The target is a C-type lectin domain-containing protein from Diabrotica, possibly a single domain of it: MCFKFVRVFILVNAFLSNYVNAQNLDQFGDPQYQPSLHLITNGNKSYYIGDIFQGNFFRSEQFCRQHGMNLVSISSSEENDFLKTVIVKQGKKSGDESDEFWTSGTKLPDSHKWIWFTTGRTIPYFNWLKGQPDSNKDYQCIQAKITNDVLQWSNKDCWEEYHFICETTRAVLEGTAINNDYSHLINARY

The starting binder is a nanobody, numbered sequentially along its chain: QVQLQESGGGLVQAGGSLRLSCTVSGRIYDGHMIGWFRQAAGKGREFVAAMIWYPGRTYHTDSVKGRFTISKDSAKNTMYLQMNSLKPEDTAVYYCAHARRARSELLEKWFANWGQGTQVTVSS

The predicted pose of the binder on its target:
Amino acid sequence: MCFKFVRVFILVNAFLSNYVNAQNLDQFGDPQYQPSLHLITNGNKSYYIGDIFQGNFFRSEQFCRQHGMNLVSISSSEENDFLKTVIVKQGKKSGDESDEFWTSGTKLPDSHKWIWFTTGRTIPYFNWLKGQPDSNKDYQCIQAKITNDVLQWSNKDCWEEYHFICETTRAVLEGTAINNDYSHLINARY
Amino acid sequence: QVQLQESGGGLVQAGGSLRLSCTVSGRIYDGHMIGWFRQAAGKGREFVAAMIWYPGRTYHTDSVKGRFTISKDSAKNTMYLQMNSLKPEDTAVYYCAHARRARSELLEKWFANWGQGTQVTVSS
């Protein structure tokens, strides 16, 4: 049986021991649905590179939350560099204009402080592209793009449409009793 | 594909007002943009104003900010450009254009579908 690590990881320890053995019975049987995301894990976080569709900041966050995740927060240069490597590896589409991704960075709550929406905390580390942030008051969300082999940030209008990056933590996954592919269908607390 | 038709152009005295309409046939998705560009005689086409169809967020070039207002009537699938305090330098052919991606960098190359244009002439 071949299972995507993503589903097993989301179902966290008690569920992880039940590695889903899908290959045995579906090779000649009913069509199998595979409602899972491909995650990349580093330390306490797992990431999803959302290249299925381009959405505004709000639709991108909605997608992440429907899958038990949030738009990414980038808390260190080490994390920023890791994400660059993930984007390169997952972005087989690097032959196009460089892909652009929403993060959870925003100043929408008060138009002054940059916060990670995911953590609710003021952003202490920045990796702005040269000339950023733009002074346009309507550009209140943080987008990331690889420029000169570095993942660099720009502020953009939150209604612009980009790809996006989701994150979740092992502690959040392990602590969620209903955290699986279908938890978004039950996200009644929101 | 969407098709675009401008109307409302004409001759107006400086300081006057004019309202352009852009009627869109076909489906406009929420993240699509509809915008106005203009081209004065002997010049390149330049951005004037644009809107992300939903939620109706608008952008204007600096030279028209405060004088021109872009709006829509979703029931009629129509976008408007209200032009007030017109100046002779606003004289141009005005084009309606459509883009499938919402971007605040409002370059001509992002707009795939174009109307035929409507002449606006502002006399001094």
């Amino acid at each position: 049986m071949c299972f995507k690590f993503v589903r097993v990881f989301i179902l966290v320890n008690a569920f992880l021991s039940n590695y889903v053995n899908a290959q045995n019975l579906d090779q000649f049987g009913d069509p199998q649905y595979q409602p899972s995301l491909h995650l990349i894990t580093n330390g306490n976080k797992s990431y999803y590179i959302g290249d299925i569709f381009q959405g505004n900041f709000f639709r991108s966050e909605q997608f992440c939350r429907q899958h038990g995740m949030n738009l990414v927060s980038i808390s260190s240069s080490e994390e920023n560099d890791f994400l660059k490597t993930v984007i390169v590896k997952q972005g087989k589409k690097s032959g196009d204009e460089s892909d652009e991704f929403w993060t959870s960075g925003t100043k929408l709550p008060d138009s002054h402080k940059w916060i990670w929406f995911t953590t609710g905390r003021t952003i202490p580390y920045f990796n702005w592209l040269k000339g950023q942030p733009d002074s346009n008051k309507d550009y209140q969300c943080i987008q990331a793009k690889i420029t000169n082999d570095v993942l660099q940030w720009s502020n953009k209008d939150c209604w612009e449409e980009y790809h996006f990056i989701c994150e979740t933590t092992r502690a959040v996954l392990e602590g969620t009793a209903i955290n699986n592919d279908y938890s978004h269908l039950i996200n009644a607390r929101y | 594909q969407v098709q675009l038709q401008e109307s409302g152009g004409g001759l107006v005295q400086a300081g006057g007002s004019l309202r352009l309409s852009c009627t869109v046939s076909g489906r406009i998705y929420d993240g699509h943009m509809i915008g106005w560009f203009r081209q004065a005689a002997g010049k390149g086409r330049e951005f004037v104003a644009a809107m992300i169809w939903y939620p109706g967020r608008t952008y204007h070039t600096d030279s028209v900010k405060g004088r021109f207002t872009i709006s829509k009537d979703s029931a009629k699938n129509t976008m408007y450009l209200q032009m007030n305090s017109l100046k002779p330098e606003d004289t141009a052919v005005y084009y309606c254009a459509h883009a499938r991606r919402a971007r605040s960098e409002l370059l001509e190359k992002w707009f795939a579908n174009w109307g035929q244009g409507t002449q606006v002439t502002v006399s001094s």

None of these binders was made or tested, so every structure and every effect on binding is a prediction.

The first round tried G31P/I52V/R103G. The binder's G31, in CDR1, grazed the target's E161, and I52, in CDR2, rested against the target's W159. In CDR3, R103 hydrogen-bonded to the target's E161 backbone and leaned on its Y162. The trio was expected to reduce affinity sharply. The variant could not be placed reliably on the target, and no single mutation could be blamed.

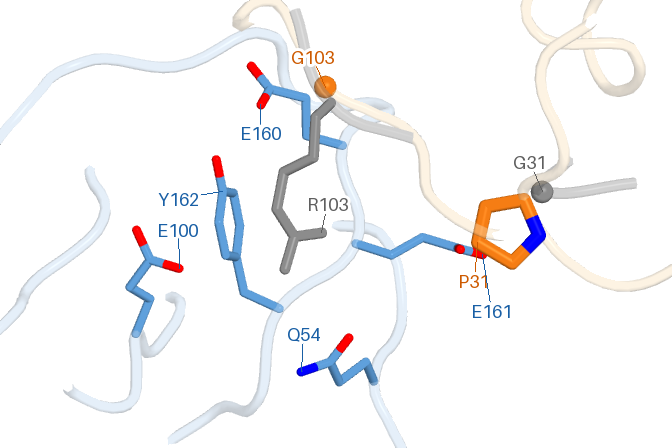
R103G and G31P overlaid on the parent pose near target E160, E161 and Y162, with old side chains gray, new ones orange and target residues blue. Dashes in these pictures mark polar contacts in a single prediction; the text counts only contacts that most of the models share.

Round 2 made the single mutation A102G in CDR3. The alanine sat against the target's E161, and their backbones shared a hydrogen bond. Losing its methyl group was expected to reduce affinity greatly, and left no dependable pose. Glycine can form the same backbone bond, so the likely costs were lost packing and a floppier loop.

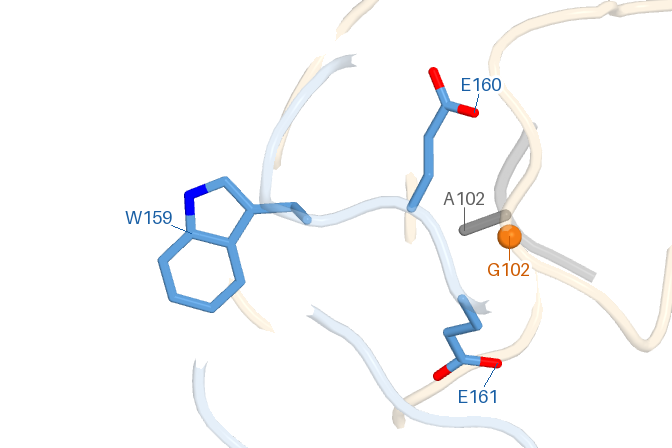
A102G beside target W159, E160 and E161.

Next came R57N/R103Y. The binder's R57, in CDR2, formed salt bridges with the target's D138 and D157 and lay against W159, while R103 contacted E161 and Y162. A large drop in affinity was expected, with no convincing complex. Asparagine is too short and too neutral to replace an arginine between aspartates, though the tyrosine may also have contributed.

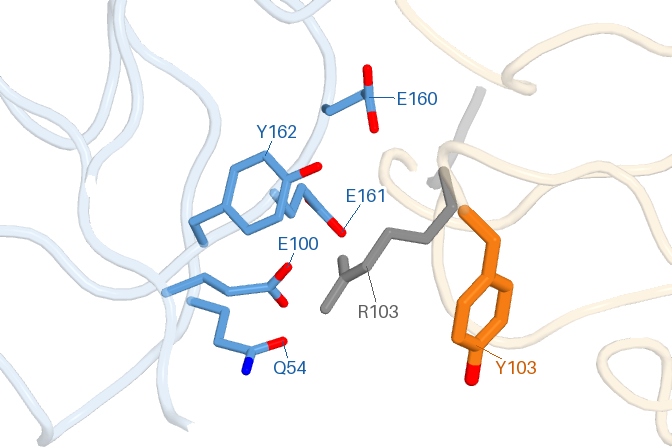
R103Y overlaid on the parent pose near target E160, E161 and Y162.

In round 4, I52W enlarged a binder side chain that touched the target's W159. This was expected to reduce affinity severely, and the binding mode became uncertain. Binder residues Y54, P55 and R57 already crowded around that tryptophan, probably leaving little room for another bulky ring.

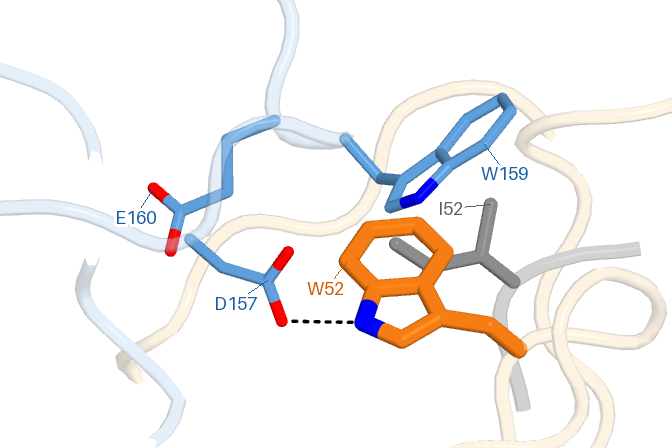
I52W beside target D157, W159 and E160.

R103Y/S104F put aromatic residues side by side in CDR3. Next to R103 and its contacts with the target's E161 and Y162, the binder's S104 nestled against Y139 and E160 and hydrogen-bonded to both. Affinity was expected to fall steeply, and no trustworthy pose emerged. Phenylalanine lacks serine's hydroxyl, and the rings may have been too large for this polar patch.

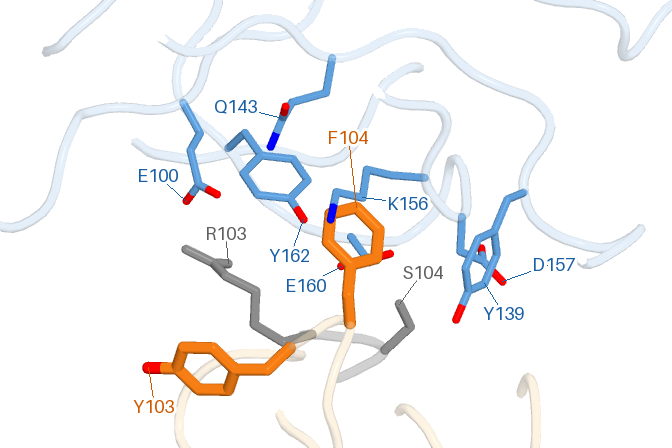
S104F and R103Y overlaid on the parent pose near target Y139, K156, E160 and Y162.

Round 6 tested A102Q, replacing the binder alanine that lay backbone to backbone with the target's E161. It was expected to reduce affinity by a wide margin and gave no clear pose. With both glycine and glutamine faring badly, the position seemed to need a small side chain that steadied the loop without pushing the backbones apart.

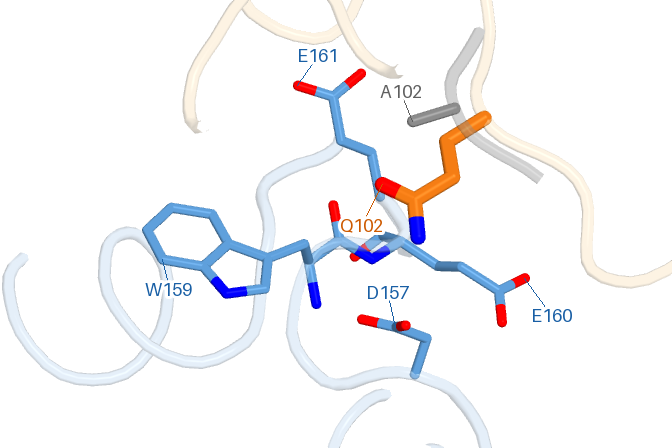
A102Q overlaid on the parent pose near target D157, W159, E160 and E161.

P55S changed the CDR2 proline that pressed against the target's W159. The expected result was a heavy loss of affinity, without a settled binding mode. Proline offers a nonpolar ring that stacks well on tryptophan and also stiffens the loop, and serine probably gave up both advantages.

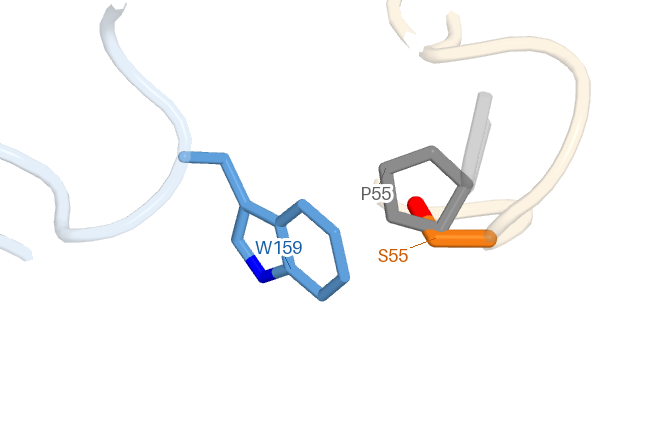
P55S beside target W159.

Round 8 tried R103I, replacing the binder arginine that reached the target's E161 backbone and Y162. This mutation was expected to enhance affinity, and the variant became the parent sequence. The isoleucine only brushed the target's E160 and Y162, but the pose shifted. The binder's R101 gained a salt bridge with E100 and a hydrogen bond to the E161 backbone, while R57 lost its packing against W159 and S104 its packing against Y139. The benefit was probably indirect, with R101 free to take a better position once the other arginine was gone.

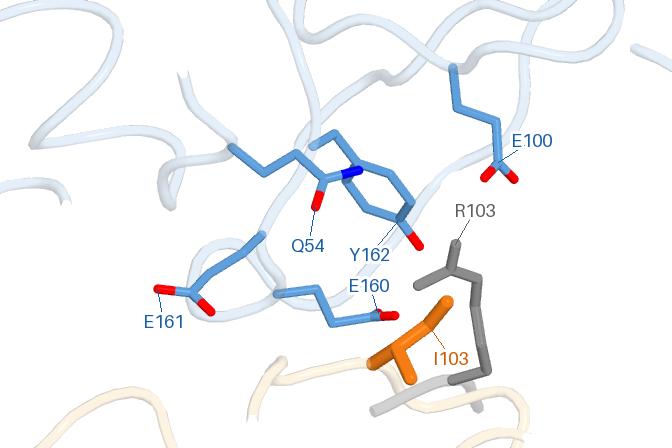
R103I beside target Q54, E100, E160, E161 and Y162.

R57I/A102S/I103R followed. In the new parent, R57 paired with the target's D157, A102 was hydrogen-bonded to E161, and I103 lightly touched E160 and Y162. Together the mutations were expected to reduce affinity drastically, and the complex was poorly defined. They removed a charge pair, altered a sensitive alanine and undid the previous gain, any of which could have mattered.

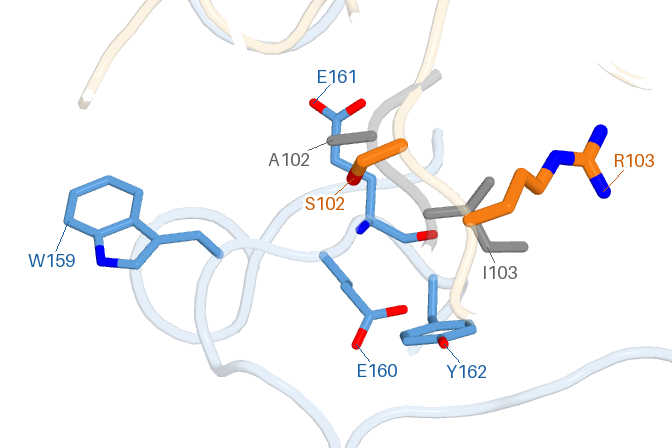
A102S and I103R overlaid on the parent pose near target W159, E160, E161 and Y162.

Round 10 combined G31P/P55A/R100Q. The binder's G31 and R100 each made only glancing contact with the target's E161, while P55 sat on W159. Much weaker binding was expected, and no reliable pose was found. Losing the proline was a plausible cause given P55S, but it was not isolated here.

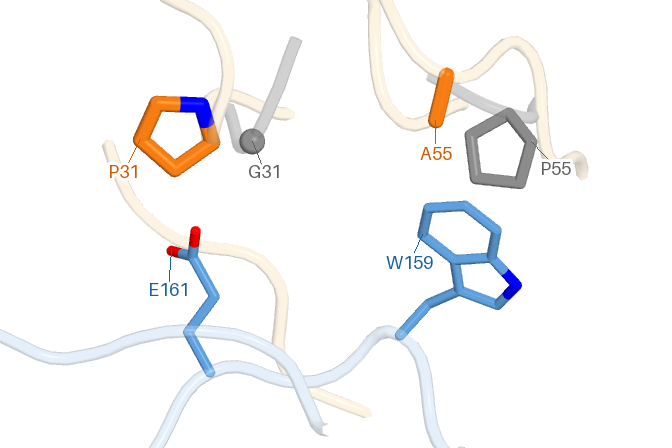
P55A and G31P beside target W159 and E161.

H32F/P55F/R101T touched all three binder loops. H32 had no consistent contact, P55 met the target's W159, and R101 lay against Q54 while bonding to E100 and the E161 backbone. This set was expected to reduce affinity greatly, leaving the binder without a well-defined position. Threonine could not preserve the salt bridge, and phenylalanine may have been a poor substitute for the compact proline.

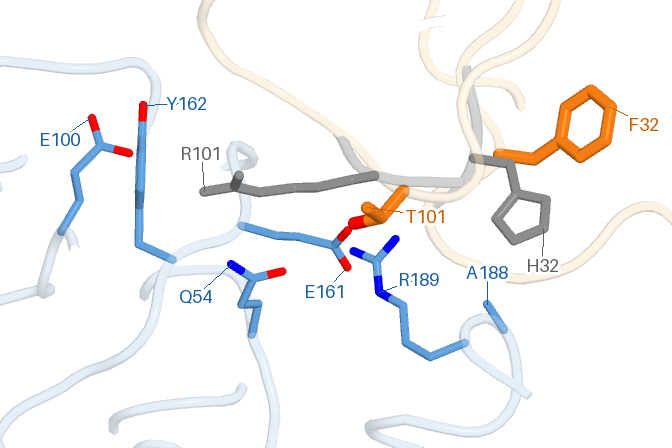
R101T and H32F overlaid on the parent pose near target Q54, E100, E161 and Y162.

Round 12 paired P55V/I103N, changing the binder's proline on target W159 and its isoleucine at the edge of E160 and Y162. Expected affinity dropped sharply, with no credible pose. Valine kept position 55 nonpolar, hinting that proline's ring shape mattered, although the asparagine could have shared responsibility.

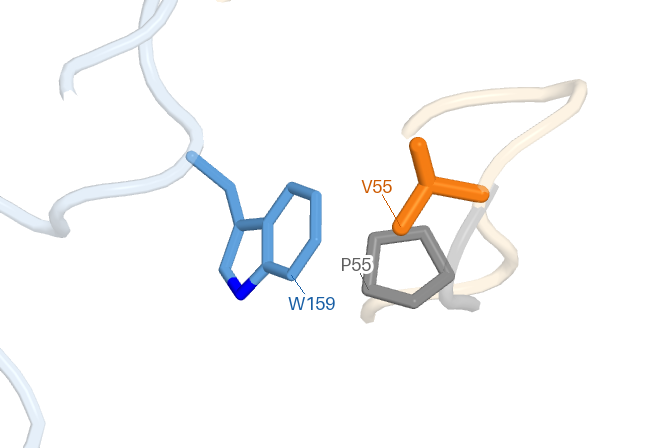
P55V beside target W159.

In round 13, the mutations were Y29E/G31I/Y59R. The binder's Y29 had no lasting contact, G31 skimmed the target's E161, and Y59, in CDR2, hydrogen-bonded to D157. The combination was expected to enhance affinity, and all three were carried into the parent sequence.

R59 now formed salt bridges with the target's D157 and E160, while E29 and I31 made no steady contact. The pose moved, bringing the binder's H32 into a hydrogen bond with E161 and R57 into one with the D138 backbone. S104 lost its side-chain contacts with E160. Added positive charge facing an acidic patch was the most natural explanation, but Y59R was never tried alone.

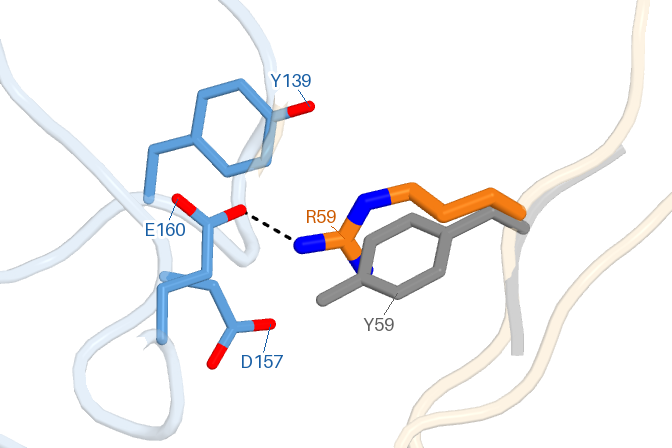
Y59R beside target Y139, D157 and E160.

Round 14 introduced R59I/I103P/S104W. The binder's R59 bridged the target's D157 and E160, I103 grazed E160 and E161, and S104 now hydrogen-bonded to K156. A major reduction in affinity was expected, and the pose could no longer be defined. Stripping out the charge and the hydroxyl probably hurt, and proline may have distorted CDR3.

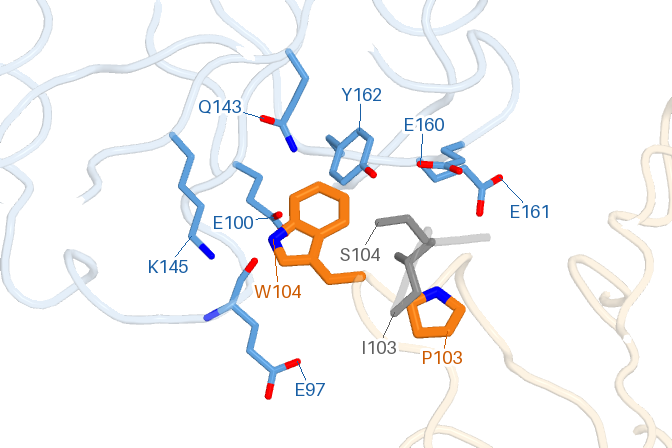
S104W and I103P overlaid on the parent pose near target E100, Q143, E160, E161 and Y162.

I103V/S104T made conservative swaps at the binder isoleucine near target E160 and E161 and at the serine bonded to K156. The pair was expected to reduce affinity, though less than the preceding set. V103 remained a marginal contact, and T104 hydrogen-bonded to the target's E160 in place of K156. The binder's R57 also lost its bond to the D138 backbone. Threonine's extra methyl may have redirected the hydroxyl, but the two effects could not be separated.

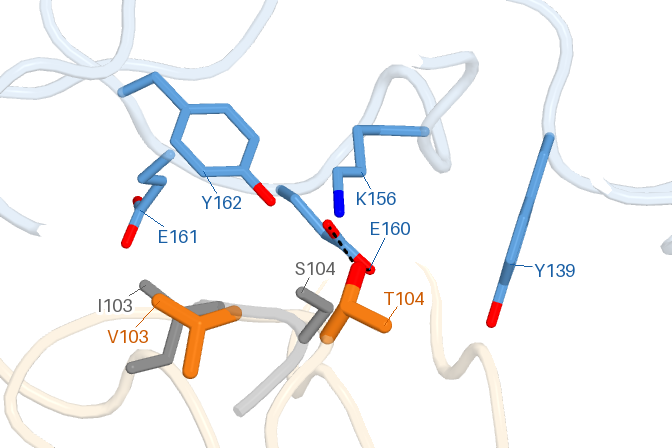
S104T and I103V beside target Y139, K156, E160, E161 and Y162.

Round 16 tried I103S/L107R, both in CDR3. I103 had only fleeting contact with the target's E160 and E161, and L107 had no stable contact. Enhanced affinity was expected, so this variant became the parent sequence. S103 just reached the target's E160 and Y162, and R107 found no steady partner. The binder's R57 even lost its D138 backbone bond and its packing against D157, so the contacts did not explain the gain. Extra positive charge near an acidic surface, or fewer exposed greasy side chains, may have helped.

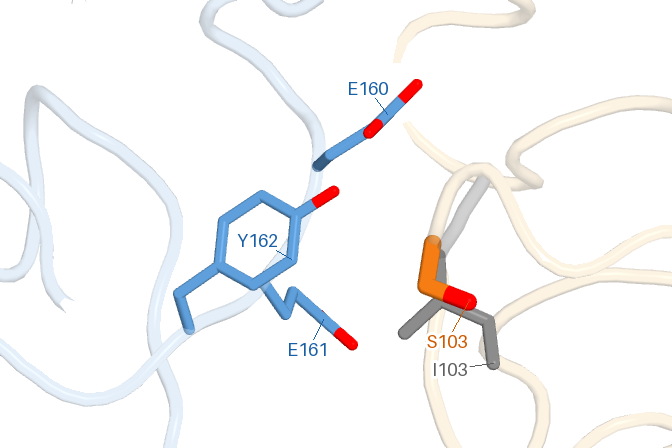
I103S beside target E160, E161 and Y162.

Round 17 tested R57K/R101W/S103M. The binder's R57 paired with the target's D138 and D157 and touched W159. R101 contacted Q54, E100 and E161, and S103 skirted E160 and Y162. The mutations were expected to reduce affinity considerably, and no firm pose resulted. Tryptophan could not keep the E100 salt bridge, and lysine may have spanned the aspartates less well than arginine's broad guanidinium group.

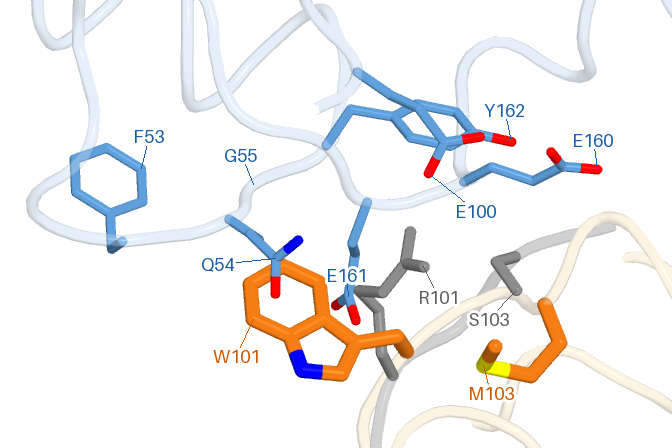
R101W and S103M overlaid on the parent pose near target Q54, E100, E160, E161 and Y162.

The best design came from round 16 and differed from the start by Y29E/G31I/Y59R/R103S/L107R. It was expected to bind far more tightly than the starting nanobody, although its modelled interface was only moderately certain.

Its sequence was: QVQLQESGGGLVQAGGSLRLSCTVSGRIEDIHMIGWFRQAAGKGREFVAAMIWYPGRTRHTDSVKGRFTISKDSAKNTMYLQMNSLKPEDTAVYYCAHARRASSELREKWFANWGQGTQVTVSS

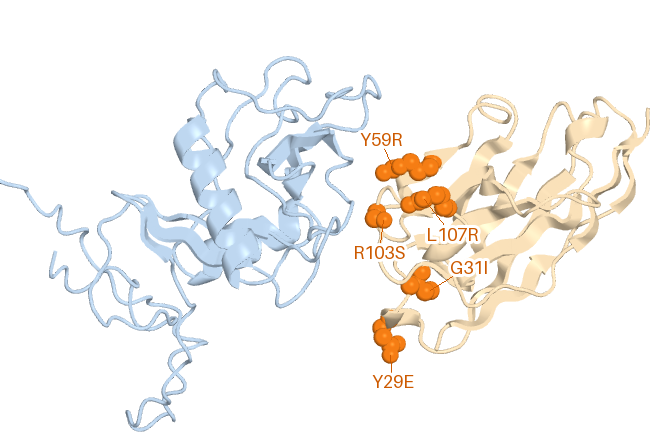
The final complex, with the target pale blue, the binder pale orange and side chains that differ from the start shown as orange spheres.

For this target, the predictions favored a binder that hugged W159 and met the surrounding acidic loops with positive charge. The binder's I52, Y54 and P55 covered that tryptophan. Its arginines supplied the charge pairs, with R57 facing the target's D138 and D157, R59 facing D157 and E160, and R101 facing E100. Binder A102 held its backbone against the target's E161, supported by H32, while S104 offered a small hydroxyl to K156. Binder position 103 needed little direct contact, and both isoleucine and serine appeared there in improved designs.

The clearest things to avoid were tryptophan at binder position 52, serine in place of P55, and either shrinking A102 to glycine or enlarging it to glutamine. The predictions also disfavored replacing R57, R59 or R101 and putting an aromatic residue at 104, though those changes were only tried alongside others.